Mutational analysis of a minibinder against bacterial aspartate kinase

Target sequence, from bacterial aspartate kinase: MRRSAGERKLADFLRSGAQNPSPMPPVNDLRQLLQNLCPERNPGTYVFTLVPDTAGIDRTLPVATIREPEGTTLILQQEVADGLGLPYTYRAAWITLRVRSDLAAVGLTAAVATALAAEGISCNVMAGYYHDHLFVEVERGEAALRVLRRLSEGEREG

Starting minibinder sequence: QEQYRYALMMIEEMAKTESGKKALKEFGEAAKKYEDPEEILAEFEKRIKEKFKKNSKAYKDAEMILAALKNLKKNGPEKYEEIKEKALKL

The predicted pose of the binder on its target:
Amino acid sequence: MRRSAGERKLADFLRSGAQNPSPMPPVNDLRQLLQNLCPERNPGTYVFTLVPDTAGIDRTLPVATIREPEGTTLILQQEVADGLGLPYTYRAAWITLRVRSDLAAVGLTAAVATALAAEGISCNVMAGYYHDHLFVEVERGEAALRVLRRLSEGEREG
Amino acid sequence: QEQYRYALMMIEEMAKTESGKKALKEFGEAAKKYEDPEEILAEFEKRIKEKFKKNSKAYKDAEMILAALKNLKKNGPEKYEEIKEKALKL
Repeated sequence: MRRSAGERKLADFLRSGAQNPSPMPPVNDLRQLLQNLCPERNPGTYVFTLVPDTAGIDRTLPVATIREPEGTTLILQQEVADGLGLPYTYRAAWITLRVRSDLAAVGLTAAVATALAAEGISCNVMAGYYHDHLFVEVERGEAALRVLRRLSEGEREG
Repeated sequence: QEQYRYALMMIEEMAKTESGKKALKEFGEAAKKYEDPEEILAEFEKRIKEKFKKNSKAYKDAEMILAALKNLKKNGPEKYEEIKEKALKL
């Protein structure tokens, strides 16, 4: 019953929007995403490594993989990489943005990366189906969280 | 177990590239200077920073070879010695 009334109001809203179409992208969607960013640091330290092929590596161990011409990039917990004898040079904190973002959404990655860069923090962004994920230098993990929380708080107040 | 396998595979694959060959030649030069593996690897790291443009592809490849060699020293010292002997001939 309430959903039926909400559906009629939605239909009226969409017809009104068609009468006054906006050429701008939906700014409210980006603001809503930032207001609800909910950054969370996952436990542990993660590493990026490269293997010629994944034979002999349990497929459930990597957090993520990317096939590249040089081989397959694996993102793994540091302890898992050490146990498998996988070499690496970069140690990361893994931060998940708990806000559910549409893969077609515009501006979220740019806003997050820009805010971190303003504080001198390099980040590596990976889109999941539901969430964006960031990897930053492990020593900068807490600083990155503070930046992202300030970004989110600024959007709520402003 | 063969905890050195992936490090060895990575070195062998990188040795097929020009940047990897350059890095392994510098490792060989470090091995001419010192006998102790920790000193050799420290000298190799120094040479990477001196002779490769920071953040270039070749620098990244050399840093990964260094990481792989450290893994071999720890997990497969016989394989480390084999790679060192090959690098000395470059």

All structures and binding effects described here were model predictions, and experiments might show otherwise.

Step 1. The double mutation p.Ala7Ser/p.Asn71Gly ranked about level with the starting design, which remained the parent. In binder helix 1, Ala7 had only grazed target Gly85 and Pro87, whereas Ser7 hydrogen-bonded to the Gly85 backbone. In helix 4, Asn71 had bonded to that same backbone, but Gly71 made no lasting contact. The gain may have offset the loss, although neither mutation was tested alone.

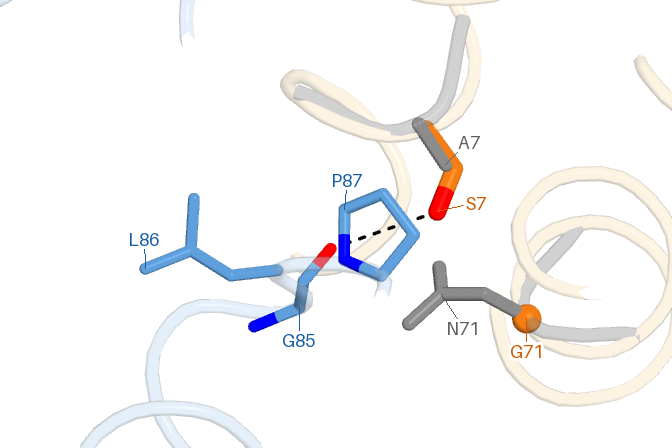
Binder mutations p.Ala7Ser/p.Asn71Gly beside target Gly85, Leu86 and Pro87, with old side chains in gray, new ones in orange and target residues in blue. Dashes in these pictures mark polar contacts in a single prediction; the description keeps to bonds found in a majority of the models.

Step 2. p.Ala67Ser was predicted to impair binding and was not kept. Ala67, in binder helix 4, had lain in slight contact with target Pro87, Tyr88 and Thr89, and the serine variant could not be placed reliably on the target. A hydroxyl group may be costly beside the nonpolar proline ring if it sheds water without finding a hydrogen-bond partner.

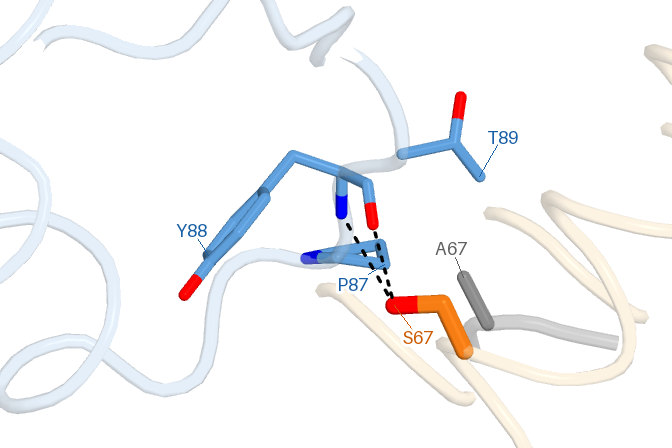
Binder mutation p.Ala67Ser with target Pro87, Tyr88 and Thr89.

Step 3. With p.Arg5Lys/p.Ala67Gly, the design ranked worse than the parent. Both binder residues had been marginal contacts, Arg5 in helix 1 near target Ala55 and Gly56, and Ala67 near target Pro87 to Thr89. The variant's binding mode was uncertain. Lysine preserves the charge, while glycine removes a methyl group and tends to loosen helices, but their effects could not be separated.

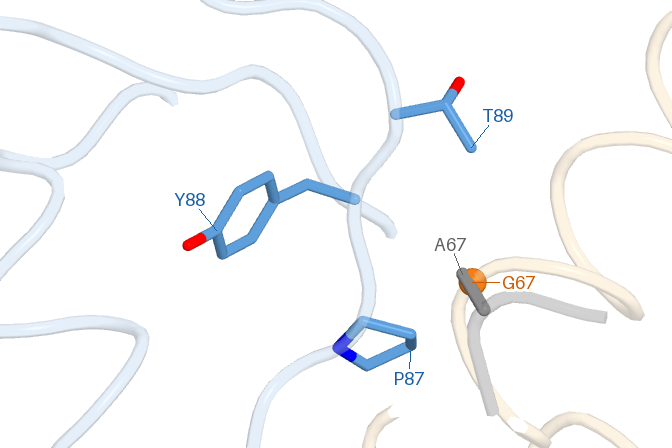
The p.Ala67Gly mutation with target Pro87, Tyr88 and Thr89.

Step 4. p.Tyr6Arg was expected to reduce affinity. Tyr6, in binder helix 1, had rested against target Ile57 and Leu86 and hydrogen-bonded to the backbone of target Ala55. No dependable complex emerged with arginine, whose flexible, charged side chain was probably a poor substitute for a ring between aliphatic residues.

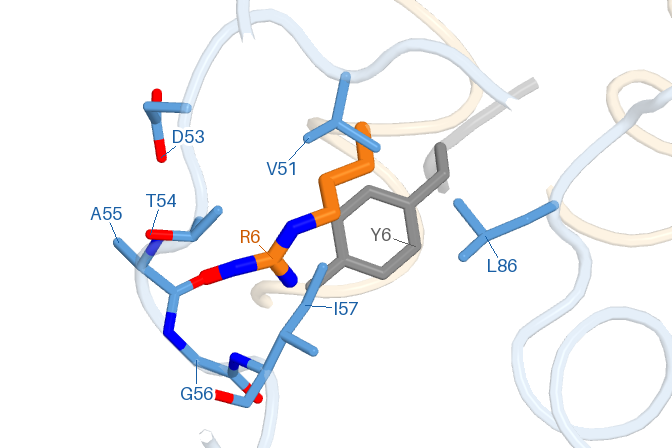
Binder mutation p.Tyr6Arg among target residues including Ala55, Ile57 and Leu86.

Step 5. At the same position, p.Tyr6His was expected to give a weaker binder. The contacts of Tyr6 with target Ala55, Ile57 and Leu86 gave way to an ill-defined arrangement. Histidine is aromatic but smaller and more polar than tyrosine, which suggested that a ring alone was insufficient here. Tyr6 was retained.

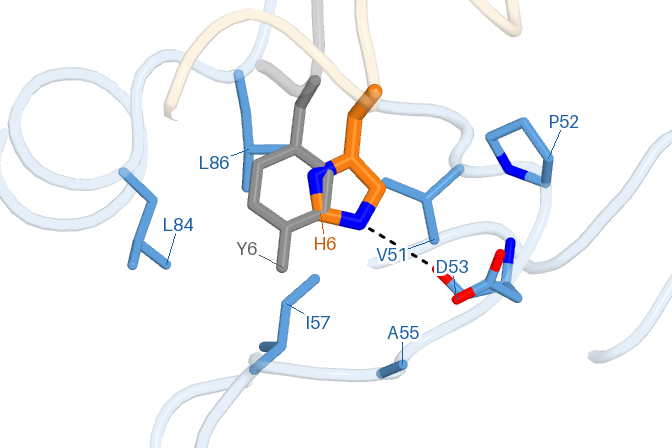
Binder mutation p.Tyr6His near target Ala55, Ile57, Leu84 and Leu86.

Step 6. The pair p.Met10Ala/p.Ala67Gly ranked worse and was discarded. Met10, in binder helix 1, had lain against target Leu50 and Pro87, with binder Ala67 at the edge of the same proline. Once both were shortened, the binder had no well-supported position. Loss of nonpolar surface around Pro87 was a plausible cause, though neither mutation could be blamed individually.

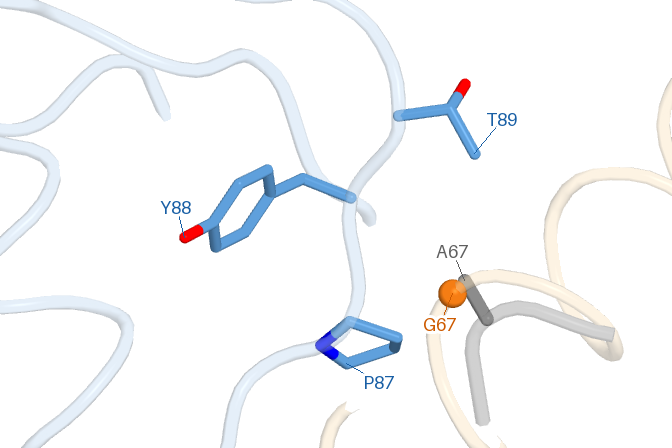
The p.Ala67Gly mutation beside target Pro87, Tyr88 and Thr89.

Step 7. p.Glu13Trp was predicted to improve binding, and this variant became the parent. Glu13, in binder helix 1, had leaned only on target Pro52, whereas Trp13 spread across target Leu50, Val51, Pro52, Glu70 and Gly71. The broad indole probably suited this largely nonpolar patch better than a carboxylate, particularly near the acidic Glu70. Elsewhere, binder Tyr6 reached target Leu84, binder Met9 reached target Ala55, and binder Ala7 formed a backbone-to-backbone hydrogen bond with target Gly85. The bond from binder Gln3 to the target Gly83 backbone was lost.

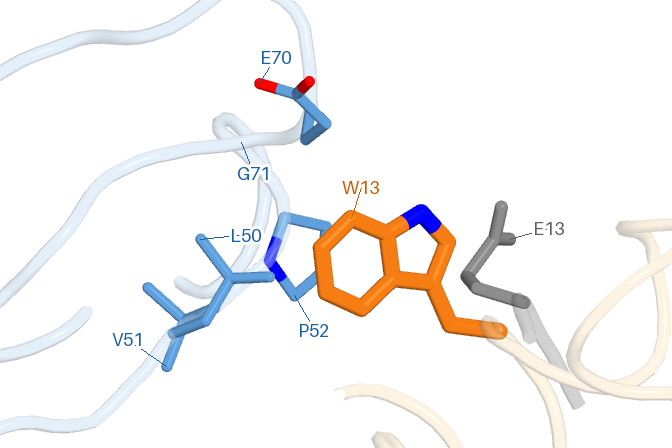
Binder mutation p.Glu13Trp with target Leu50, Val51, Pro52, Glu70 and Gly71.

Step 8. p.Met64Val ranked far worse than the new parent. Met64, in binder helix 4, had been seated against target Pro87, and no trustworthy binding mode was found with valine. Being short and β-branched, valine may have failed to reach the target, and it is also less favorable in a helix.

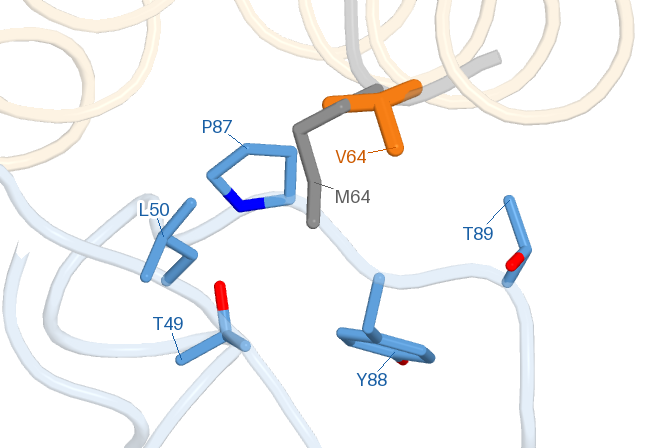
Binder mutation p.Met64Val with target Thr49, Leu50, Pro87, Tyr88 and Thr89.

Step 9. Predicted binding was essentially unchanged by p.Gln3Asn, which was not carried forward. Gln3, in the binder's N-terminal loop, had skimmed target Gly83, Leu84 and Gly85. Asn3 made similarly faint contacts that extended to target Asp82, consistent with a peripheral position where the length of the amide side chain mattered little.

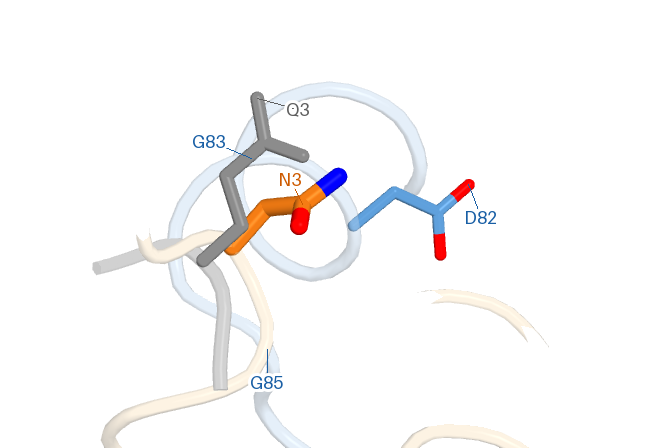
Binder mutation p.Gln3Asn with target Asp82, Gly83 and Gly85.

Step 10. p.Ala7Thr/p.Glu63His was expected to enhance affinity, and both mutations joined Trp13 in the parent. Binder Thr7 kept the backbone-to-backbone hydrogen bond with target Gly85 and added a side-chain bond to that backbone. In binder helix 4, His63 only brushed target Thr89, as Glu63 had. The new bond was the more visible explanation, but the loss of negative charge at position 63 might also have contributed, and neither mutation was isolated.

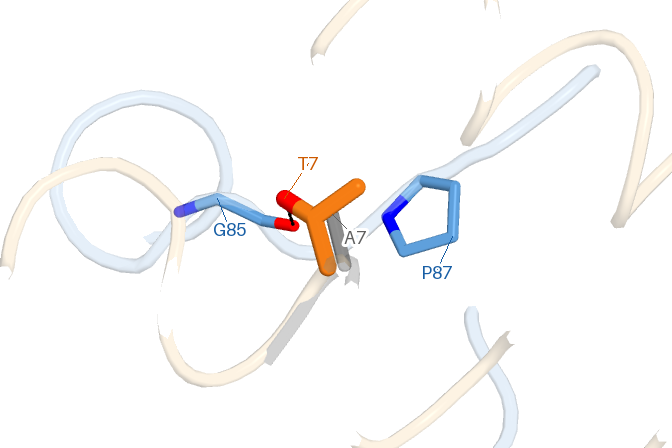
The p.Ala7Thr mutation with target Gly85 and Pro87.

Step 11. p.Lys57Arg was predicted to impair binding severely. Lys57, in binder helix 4, had made only a glancing contact with target Glu70, yet the arginine variant could not be positioned with any certainty. Both residues are positively charged, and the contacts did not explain so large an effect.

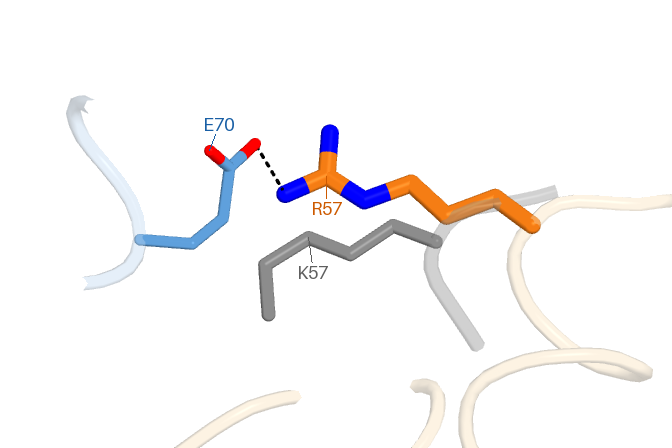
Binder mutation p.Lys57Arg with target Glu70.

Step 12. The p.Tyr6Val variant was expected to be a much weaker binder. In the parent, Tyr6 nestled among target Ile57, Leu84 and Leu86, whereas with valine the complex was unresolved. Together with the arginine and histidine results, this suggested that the site needed both hydrophobic character and the reach of a large side chain.

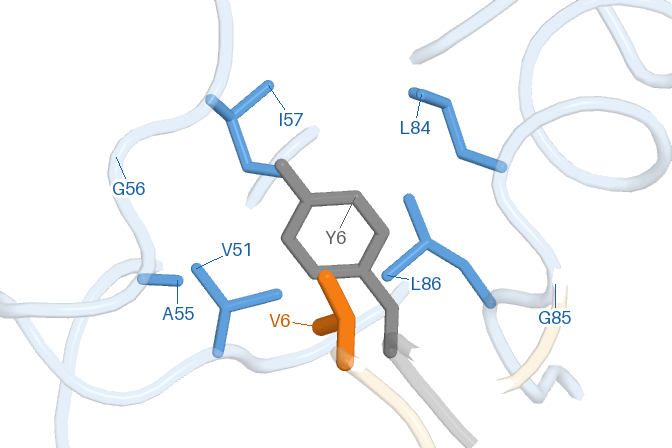
Binder mutation p.Tyr6Val among target residues including Ile57, Leu84 and Leu86.

Step 13. A large reduction in affinity was expected from p.Trp13Ser. Binder Trp13 had covered target Leu50 to Pro52 along with Glu70 and Gly71, and its replacement left no credible bound arrangement. A small polar side chain presumably could not cover that surface, so the parent was kept.

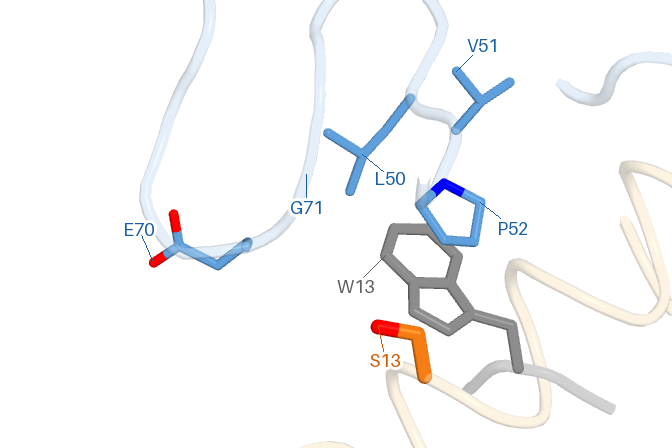
Binder mutation p.Trp13Ser with target Leu50, Val51, Pro52, Glu70 and Gly71.

Step 14. p.Tyr6Phe/p.Lys57Ile ranked far worse than the parent. It removed the hydroxyl from the binder ring lying against target Ile57, Leu84 and Leu86, as well as the binder's positive charge near target Glu70. The resulting placement was unreliable. Because binder position 57 had already been sensitive in step 11, the result did not establish whether phenylalanine alone would be tolerated at position 6.

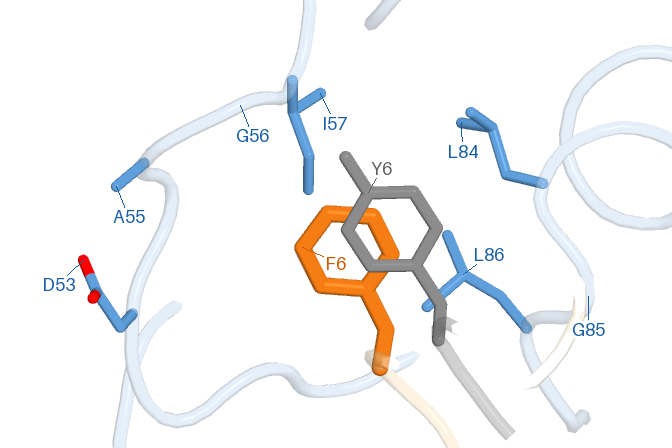
The p.Tyr6Phe mutation near target Ala55, Ile57, Leu84 and Leu86.

Step 15. p.Met10Leu was predicted to impair binding greatly and was rejected. Binder Met10 had contacted target Leu50, Val51 and Pro87, while Leu10 retained only Leu50 and Pro87. Nearby, binder Trp13 gained a hydrogen bond to the target Glu70 backbone but lost its packing against target Leu50, Val51 and Gly71. The branched leucine may have displaced the indole, with the new bond failing to compensate.

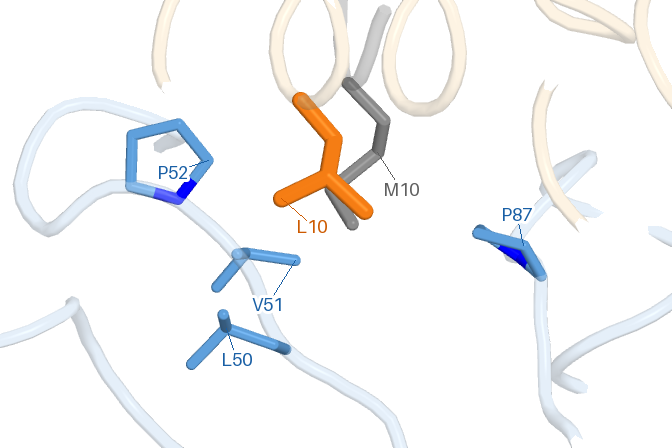
Binder mutation p.Met10Leu with target Leu50, Val51, Pro52 and Pro87.

Step 16. p.Met10Phe was expected to give a much stronger binder, and it was adopted into the parent. Phe10 lay against target Leu50 and Pro87 and gave up methionine's contact with target Val51. Leucine had made the same contacts, so these alone did not explain the opposite outcomes. With phenylalanine, however, binder Trp13 kept its packing, and the flat, rigid ring may have fitted against Leu50 and Pro87 without disturbing the indole.

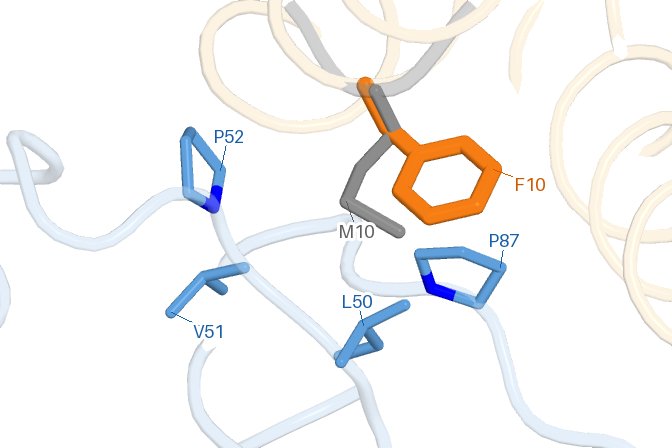
Binder mutation p.Met10Phe with target Leu50, Val51, Pro52 and Pro87.

Step 17. p.Trp13His ranked worse than the Phe10 parent and was not retained. Of the tryptophan's packing partners, binder His13 kept only target Pro52, although it hydrogen-bonded to the target Glu70 backbone. Binder Asn71 gained a bond to the target Gly85 backbone, while binder Met64 lost contact with target Thr49. As in step 15, added hydrogen bonds apparently did not make up for lost indole packing.

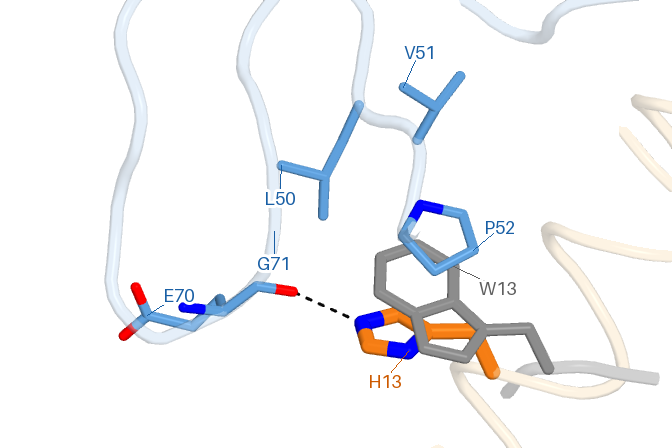
Binder mutation p.Trp13His with target Leu50, Val51, Pro52, Glu70 and Gly71.

The best design was that of step 16, which carried p.Ala7Thr/p.Met10Phe/p.Glu13Trp/p.Glu63His. It ranked far better than the starting design, and its interface was predicted with confidence.

Final minibinder sequence: QEQYRYTLMFIEWMAKTESGKKALKEFGEAAKKYEDPEEILAEFEKRIKEKFKKNSKAYKDAHMILAALKNLKKNGPEKYEEIKEKALKL

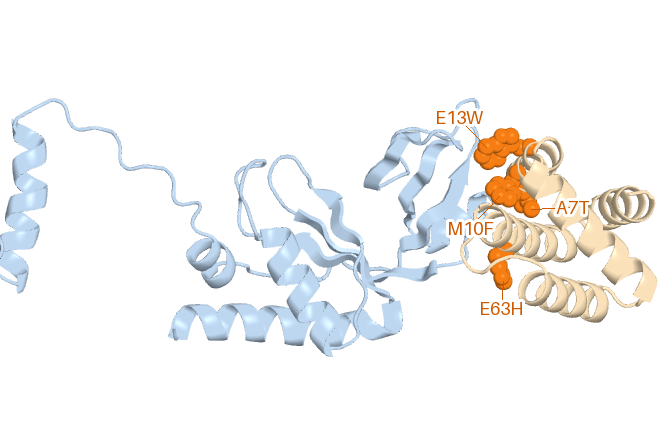
The whole final complex, with the target in pale blue, the binder in pale orange and side chains that differ from the start as orange spheres.

Overall, the predictions favored large aromatic side chains along one face of binder helix 1: Tyr6 against target Ile57, Leu84 and Leu86, Phe10 against target Leu50 and Pro87, and Trp13 across target Leu50 to Pro52, Glu70 and Gly71. Binder Met9 added nonpolar contact with target Val51, Pro52 and Ala55. Binder Thr7 supplied a hydrogen bond to the target Gly85 backbone, although its benefit was seen only together with His63. On binder helix 4, the favored arrangement had the long, nonpolar Met64 against target Thr49 and Pro87 to Thr89, the small Ala67 and Ala68 against target Pro87, and Lys57 beside target Glu70.

The predictions disfavored smaller or charged residues at binder positions 6 and 13, leucine at 10, valine at 64, serine at 67 and even arginine at 57. Glycine at 67 fared poorly too, but was tested only alongside other mutations. On this surface, they favored preserving broad, well-fitted nonpolar packing over exchanging it for additional hydrogen bonds.